# An antibody Fv against myotubularin related protein 7

Target sequence: MEHIRTPKVENVRLVDRVSPKKAALGTLYLTATHVIFVENSPDTRKETWILHSQISTIEKQATTATGCPLLIRCKNFQIIQLIIPQERDCHDVYISLIRLARPGS

Starting Fv: VH: QVQLVQSGAEVKKPGASVKVSCKASGYTSKYIVTHWVRQAPGQGLEWMGETTDRLGFTTYNEKFKGKATMTRDTSTSTAYMELSSLRSEDTAVYYCTIGNWRRPDDVYWGQGTLVTVSS VL: DIVMTQTPLSLSVTPGQPASISCRSSQSLQVSDDYIKLEWYLQKPGQSPKLLIYKASDRASGVPDRFSGSGSGTGFTLKISRVEAEDVGVYYCFQTYQTPRTFGGGTKLEIK

Predicted complex (target, then binder):
């Protein structure tokens, strides 16, 4: 998919909205069809796969000392919050997801 | 037992291309990253790029973009690196190495492939 | 790019004596309190590099306990408590925090 600005972002945190202190560290991948978060923990093999077509909204929040929050709301009402360490990467992921998911269409 | 076996040494003329292979055996994890590392004669180690095997993402060191092309055949567990438009300064030993981002101590290196570029 | 700076460039040690090698990164390699993306390698003469230390301080399998790693953030140290003849070679630090991955310039260890 030629609309992907950054296909891989390392050191991303996936925030558990029920238990925010249990944020998982991993790598974010963008493919033509999915957003993929792969947890880097040696104790787990957890992966989160989101079809671009299942994304309803994407919100880039203000960057804080802990990084740039990116909020993804899915059509099934799941909410995925990512914290991306670098503002530039967060912007590139956001633009890529807007192009791939086409929210509001 | 895990082994990475690289293709044999190559002697090339300037302007030619070379394709180095790296076959992994005995390794079963799907969370591997294959790296290529170069070492010019008498010099240190230099990272050239990597491929995330399961997802197929390749990231190049900018220094080697356009010079190196890294590919992989997952059915044979073989990684390839092609160097184009060879120059004398491309003379080096080229290593493949496999890491596992889930198990950071799970690291293996190939024996190295000497590529010599001479007129 | 993260610049990795090793000191010294070379080290000549009497067998049985300690050795210490420093590595400094141009930015933090700390992912969490107990996860640091810094590795140490030894390349013995004529051989491929071999992993000694990962996560700044954890010994890889089969590495003698005379090797220890320490440090956090941007400053790291590899120590050998008693140097043996088999320890001869070039030691490299290596960061895996981000691409491009970068090695230090190397530290050559020789027996005096």
């Amino acid at each position: 998919m030629e609309h992907i600005r950054t296909p891989k972002v390392e050191n991303v945190r996936l925030v558990d909205r029920v238990s925010p202190k249990k944020a998982a560290l991993g790598t974010l991948y963008l493919t033509a069809t999915h957003v993929i978060f792969v947890e880097n923990s040696p104790d787990t093999r957890k992966e989160t796969w989101i079809l671009h077509s299942q994304i309803s909204t994407i919100e880039k929040q203000a960057t804080t000392a802990t990084g740039c929050p990116l909020l993804i709301r899915c059509k099934n009402f799941q909410i995925i919050q990512l914290i991306i360490p670098q503002e530039r990467d967060c912007h590139d992921v956001y633009i890529s997801l807007i192009r791939l998911a086409r929210p509001g269409s | 037992q895990v082994q990475l076996v690289q293709s044999g040494a190559e002697v090339k003329k300037p302007g030619a291309s070379v394709k180095v292979s790296c076959k992994a055996s005995g390794y079963t994890s799907k969370y591997i990253v294959t790296h290529w590392v170069r070492q010019a004669p008498g010099q240190g180690l230099e990272w050239m790029g990597e491929t995330t095997d399961r997802l197929g993402f390749t990231t190049y060191n900018e220094k080697f973009k356009g010079k190196a092309t890294m590919t992989r055949d997952t059915s044979t567990s073989t990684a390839y690196m092609e160097l184009s438009s060879l120059r004398s300064e491309d003379t080096a030993v080229y290593y493949c190495t496999i890491g596992n981002w889930r198990r950071p101590d799970d690291v293996y290196w190939g024996q190295g492939t000497l590529v010599t570029v001479s007129s | 790019d993260i610049v990795m700076t090793q000191t010294p460039l070379s080290l000549s040690v009497t067998p049985g004596q300690p050795a210490s090698i420093s590595c400094r990164s141009s930015q933090s390699l700390q992912v969490s309190d107990d996860y640091i993306k810094l590795e140490w390698y030894l390349q013995k003469p004529g051989q491929s590099p071999k992993l000694l230390i990962y996560k700044a301080s954890d010994r890889a399998s089969g590495v003698p306990d005379r090797f220890s790693g320490s440090g956090s953030g941007t400053g790291f140290t590899l120590k050998i408590s008693r140097v043996e003849a088999e320890d001869v070679g070039v030691y490299y630090c290596f960061q895996t925090y981000q691409t491009p991955r970068t090695f230090g310039g190397g530290t050559k260890l020789e027996i005096k």

The site on myotubularin related protein 7 spans strands carrying Lys8, Glu10, Asn11, Leu25, Tyr29 and Glu47, and the loop from Asn40 to Lys46. Initially, CDR-H2 covers Tyr29 and forms salt bridges with Lys8 and Glu47, CDR-H3 meets the loop, and VL faces Glu10, Asn11 and Leu25.

Binder residues are marked VH or VL and numbered sequentially along each chain; unmarked residues are the target's. Each step modifies the reference, meaning the best design so far, and is compared with it. All structures and outcomes are model predictions, untested by experiment.

## Step 1: VH Thr52→Leu / VL Thr99→Pro

This pair is predicted to be harmless but brings no gain, so the reference stays. VH Leu52 rests against Tyr29 as threonine did, and VL position 99 still only grazes Glu10. VH Arg102 loses hydrogen bonds to the Glu39 and Ser41 backbone without evident net cost.

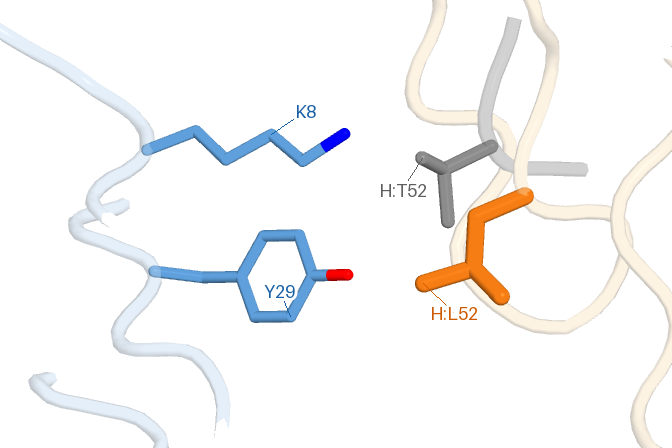
VH Thr52→Leu near Lys8 and Tyr29, with the old side chain gray, the new one orange and target residues blue. The close-ups each come from a single predicted structure, whose polar contacts are dashed; the text follows the consensus of the predictions, so the two can differ.

## Step 2: VH Lys30→Leu / VH Leu55→Ile / VL Tyr97→Glu

Predicted binding is weaker. In the reference, VH Leu55 lies against Tyr29 and VL Tyr97 against Asn11, while VH Lys30 hardly reaches Arg45. The variant cannot be placed reliably. Trading a ring for a carboxylate near acidic Glu10 may be responsible, but that substitution is not isolated.

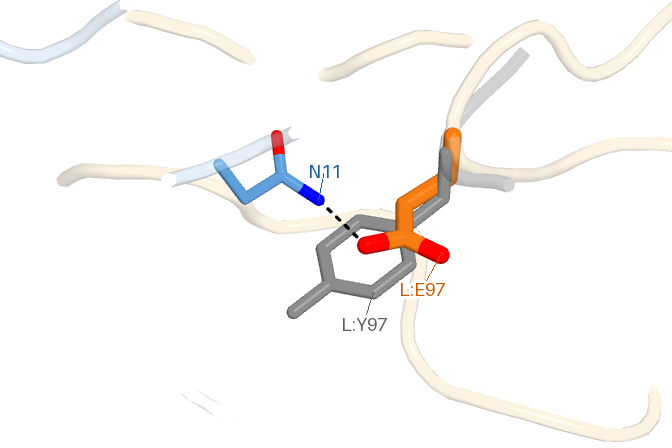
VL Tyr97→Glu beside target Asn11.

## Step 3: VL Val31→Leu

Leucine here is predicted to weaken binding. VL Val31 fits against Asn11 and Leu25, with a backbone hydrogen bond to Arg13. The variant has no dependable binding geometry, though the cost of one extra carbon suggests limited room.

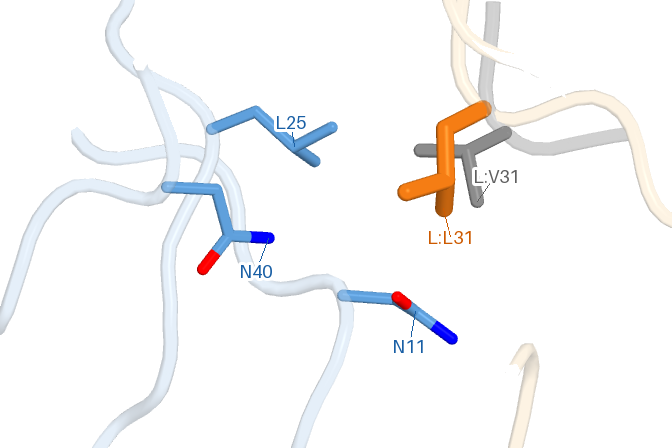
VL Val31→Leu among target Asn11, Leu25 and Asn40.

## Step 4: VH Glu50→Arg

The charge reversal is predicted to be damaging. VH Glu50 forms a salt bridge with Lys8, which arginine cannot maintain. Repulsion between the positive charges is plausible, although the new contacts are uncertain.

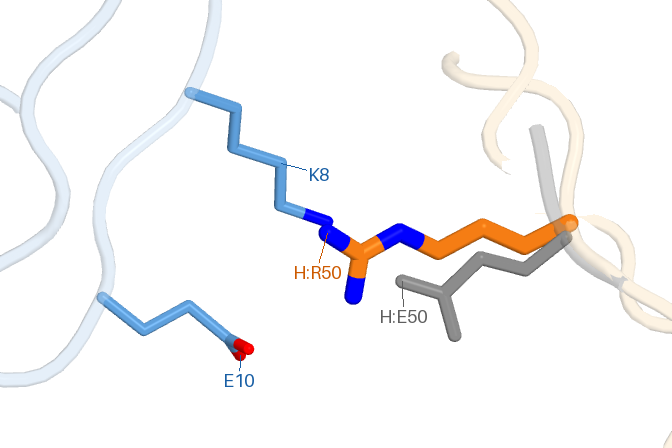
VH Glu50→Arg laid onto the reference pose, with target Lys8 and Glu10.

## Step 5: VL Arg101→Glu

This variant is predicted to bind more weakly. VL Arg101 pairs with Glu10 while sitting near the like-charged Lys8. No trustworthy complex emerges with glutamate, which might suit Lys8 but probably replaces attraction to Glu10 with repulsion.

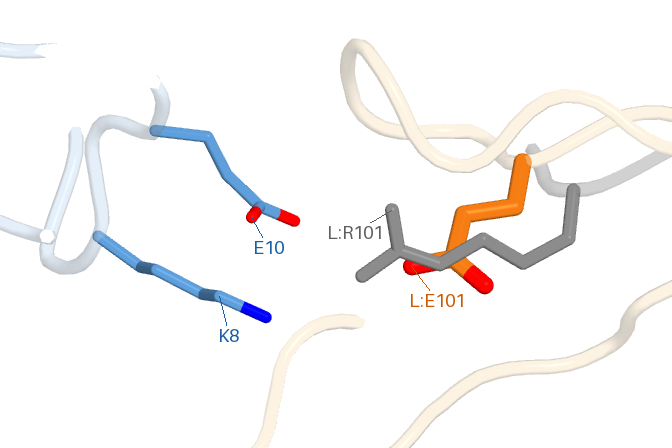
VL Arg101→Glu beside target Lys8 and Glu10.

## Step 6: VH Arg54→Ile / VL Arg101→Asn

Together these are predicted to be harmful. VH Arg54 forms a salt bridge with Glu47, as VL Arg101 does with Glu10, and neutral replacements can supply neither. The variant's placement is unresolved, and either loss could matter.

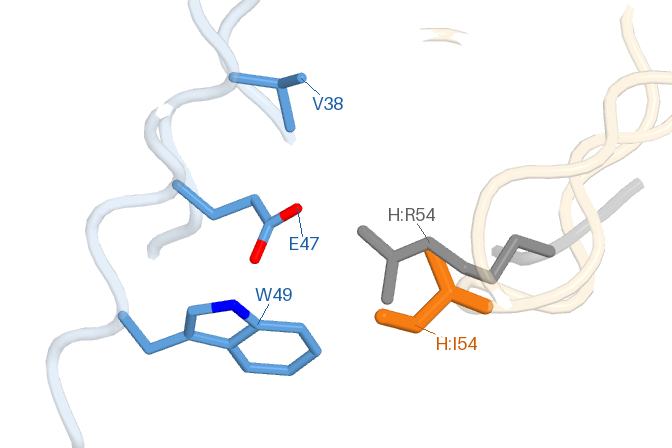
VH Arg54→Ile with target Val38, Glu47 and Trp49.

## Step 7: VH Arg54→Ser / VL Tyr35→Asp / VL Tyr97→Leu

The combination is predicted to weaken binding. It removes the charged partner of Glu47 and the rings lying against Leu25 and Asn11. Without a reliable model of the new interface, the cost cannot be divided among them.

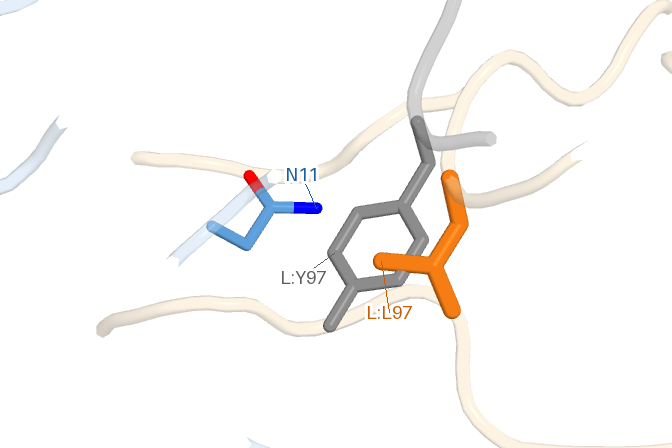
VL Tyr97→Leu next to target Asn11.

## Step 8: VL Val31→Lys

Predicted binding is weaker with lysine. A long, charged side chain replaces the compact valine beside Asn11 and Leu25, and its contacts remain undetermined. Since nonpolar leucine also fares poorly, size is a likelier shared cause than charge.

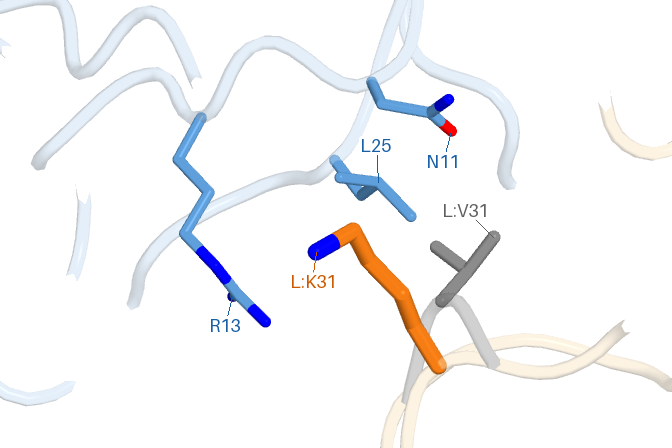
VL Val31→Lys with target Asn11, Arg13 and Leu25.

## Step 9: VH Arg102→Tyr

This substitution is predicted to strengthen binding and enters the reference. Arginine donated hydrogen bonds to the backbone of Glu39, Ser41, Thr44 and Lys46 while lying against Arg45. Tyrosine instead nestles against Asn40, Pro42 and Arg45. The loop may prefer a broad, neutral ring, which also avoids placing a positive charge beside Arg45.

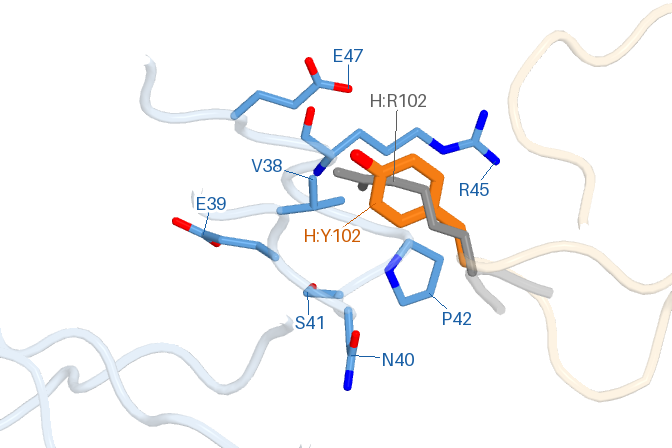
VH Arg102→Tyr with target residues including Asn40, Pro42 and Arg45.

## Step 10: VH Leu55→Val / VH Phe57→Val / VL Tyr97→Phe

The set is predicted to be advantageous and is carried forward. VH Val55 keeps contact with Tyr29 and Trp49 and adds Ile36; VH Val57 keeps Pro7 and Tyr29 but gives up Thr31. The smaller side chains may let CDR-H2 settle closer, consistent with new packing of VH Arg54 against Glu47.

VL Phe97 still covers Asn11, although the backbone hydrogen bond there drops out, as do hydrogen bonds from VL Val31 to Arg13 and VL Lys37 to Asn11. No single substitution can be credited.

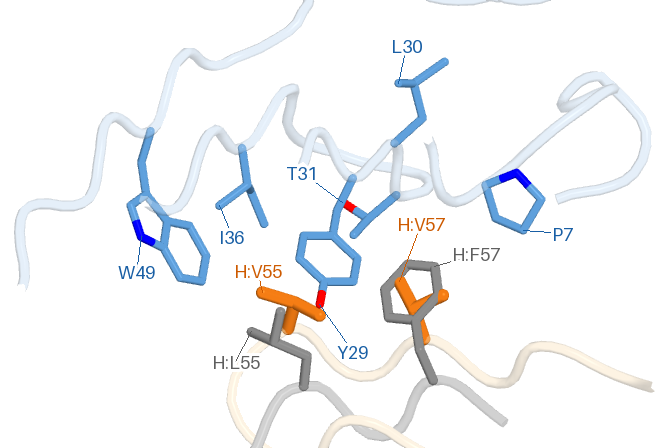
VH Leu55→Val / VH Phe57→Val with target residues including Pro7, Tyr29, Ile36 and Trp49.

## Step 11: VL Arg101→Tyr

The variant is predicted to bind more tightly and becomes the reference. Tyrosine gives up the salt bridge but lies against Glu10 and hydrogen-bonds to both it and Lys8. A hydroxyl can donate and accept, which probably suits these adjacent opposite charges better than either charge does.

Elsewhere, VH Tyr102 gains a hydrogen bond to Glu47, while some VH packing against Tyr29, Ser41 and Glu47 is lost.

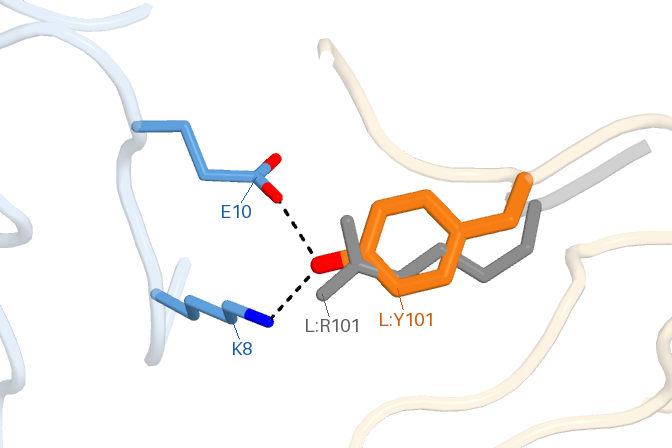
VL Arg101→Tyr beside target Lys8 and Glu10.

## Step 12: VH Thr52→Asn / VL Gln30→Arg / VL Thr96→Lys

These substitutions are predicted to be helpful together, and all are kept. VH Asn52 hydrogen-bonds to Tyr29, which threonine by now only brushed. VL position 30 still lacks a lasting contact, and VL position 96 stays at the fringe of Glu10.

The new bond is a plausible contributor, though added positive charge could also help. Meanwhile, VH Arg54 and VH Val55 leave Trp49, and VH Tyr102 exchanges its Glu47 bond for contact with Ser41.

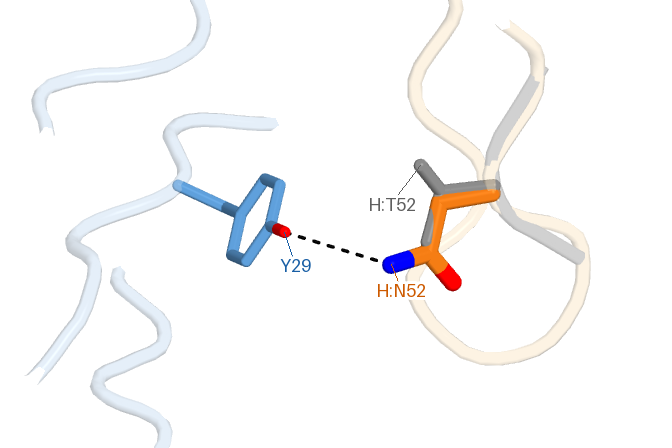
VH Thr52→Asn beside target Tyr29.

## Step 13: VH Tyr102→Ser / VL Phe97→Pro

Predicted binding is far weaker. VH Ser102 retains contact with Arg45 but loses Ser41 and Pro42. VL Phe97 covers Asn11 and, in this reference, again bonds to it through the backbone; proline does neither. VL Tyr101 also loses its packing against Glu10. Removing rings from separate parts of the interface probably explains the large effect, though their shares are unknown.

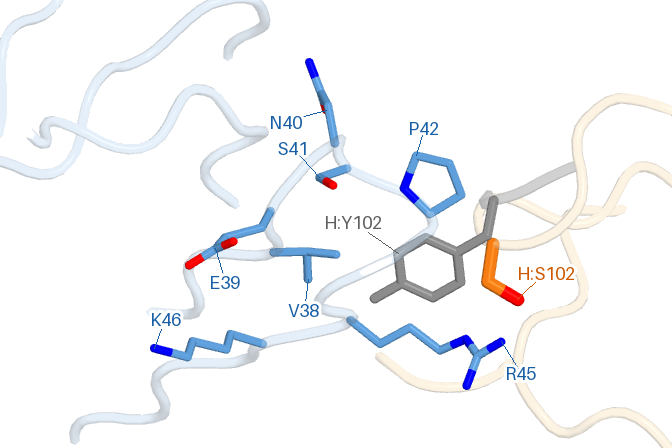
VH Tyr102→Ser with target residues including Ser41, Pro42 and Arg45.

## Step 14: VL Lys37→Asn / VL Phe97→Leu

This pair is predicted to be harmful. VL Lys37 now forms a salt bridge with Glu10, whereas asparagine makes no persistent contact. VL Leu97 preserves the backbone hydrogen bond to Asn11 but not the packing. The missing charge, the missing ring or both may be responsible.

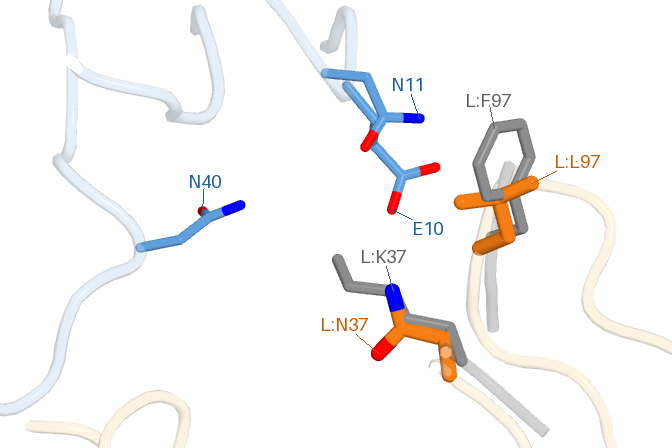
VL Lys37→Asn / VL Phe97→Leu with target Glu10, Asn11 and Asn40.

## Step 15: VH Asn52→Tyr / VH Val57→Ser / VL Tyr101→His

The combination is predicted to be tolerated, with no advantage, and is not kept. VH Tyr52 trades the hydrogen bond to Tyr29 for packing, VH Ser57 loses Pro7, and VL His101 scarcely reaches Lys8 or Glu10. VL Thr99 also loses its backbone bond to Glu10. New contacts may compensate: VH Thr59 meets Pro7, while VH Trp101 meets Thr27 and hydrogen-bonds to Tyr29.

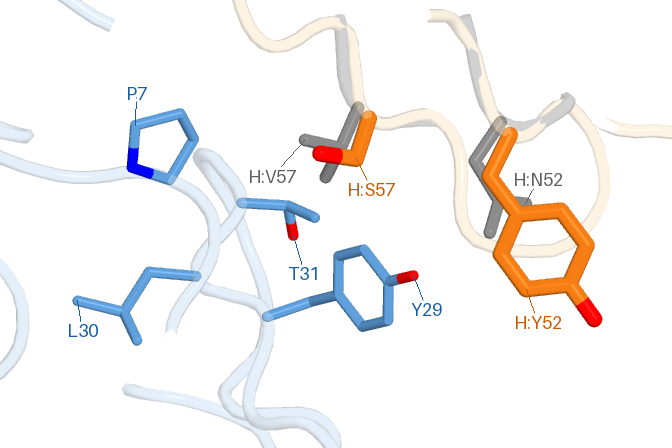
VH Asn52→Tyr / VH Val57→Ser with target Pro7, Tyr29, Leu30 and Thr31.

## Step 16: VH Ile32→Ala / VL Val31→Ala

Predicted binding is stronger, and both alanines join the reference. VH position 32 has no stable target contact before or after. VL Ala31 only skims Asn11 and Leu25, where valine pressed against Leu25, and VL Thr99 gains contact with Lys8. Relief of crowding would fit the earlier results at VL position 31, but the contacts do not clearly explain the gain, and neither alanine is tested alone.

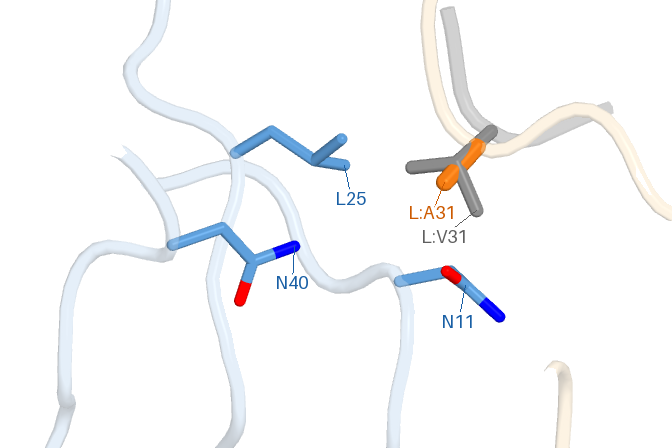
VL Val31→Ala among target Asn11, Leu25 and Asn40.

## The resulting design

The best design overall comes from step 16: VH: QVQLVQSGAEVKKPGASVKVSCKASGYTSKYAVTHWVRQAPGQGLEWMGETNDRVGVTTYNEKFKGKATMTRDTSTSTAYMELSSLRSEDTAVYYCTIGNWYRPDDVYWGQGTLVTVSS VL: DIVMTQTPLSLSVTPGQPASISCRSSQSLRASDDYIKLEWYLQKPGQSPKLLIYKASDRASGVPDRFSGSGSGTGFTLKISRVEAEDVGVYYCFQKFQTPYTFGGGTKLEIK

It is predicted to bind far more tightly than the starting Fv. VH carries Ile32→Ala / Thr52→Asn / Leu55→Val / Phe57→Val / Arg102→Tyr, and VL carries Gln30→Arg / Val31→Ala / Thr96→Lys / Tyr97→Phe / Arg101→Tyr.

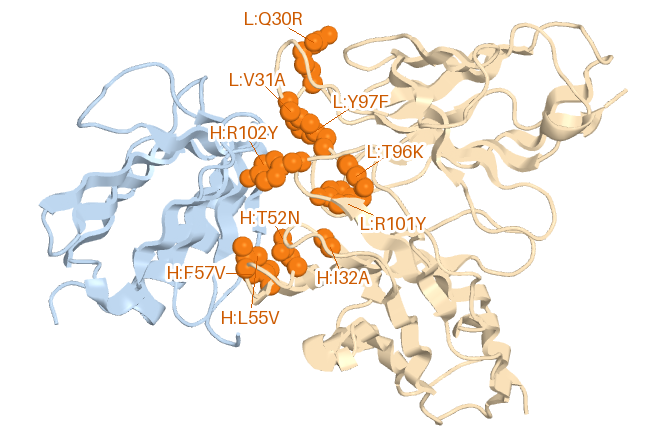
The whole complex, with the target pale blue, the binder pale orange and side chains that differ from the start as orange spheres.

## What this target wants

The predictions most clearly favor tyrosine at VH 102, against the Asn40 to Arg45 stretch, and at VL 101, bridging Lys8 and Glu10. Each is supported by a single substitution. They also favor keeping an acid at VH 50 opposite Lys8.

Combined substitutions suggest, less firmly, an aromatic ring at VL 97 over Asn11, arginine at VH 54 opposite Glu47, and lysine at VL 37. Around Tyr29, the favored arrangement has compact nonpolar residues at VH 55 and VH 57 and a hydrogen-bonding partner at VH 52, though this patch accepts alternatives. VH Tyr31 against Arg45 and VH Trp101 against Val38 and Glu47 also carry the modelled interface, but neither is varied.

The predictions argue against side chains larger than valine at VL 31, a positive charge at VH 50, a negative charge at VL 101 and, above all, losing the rings at VH 102 and VL 97 together.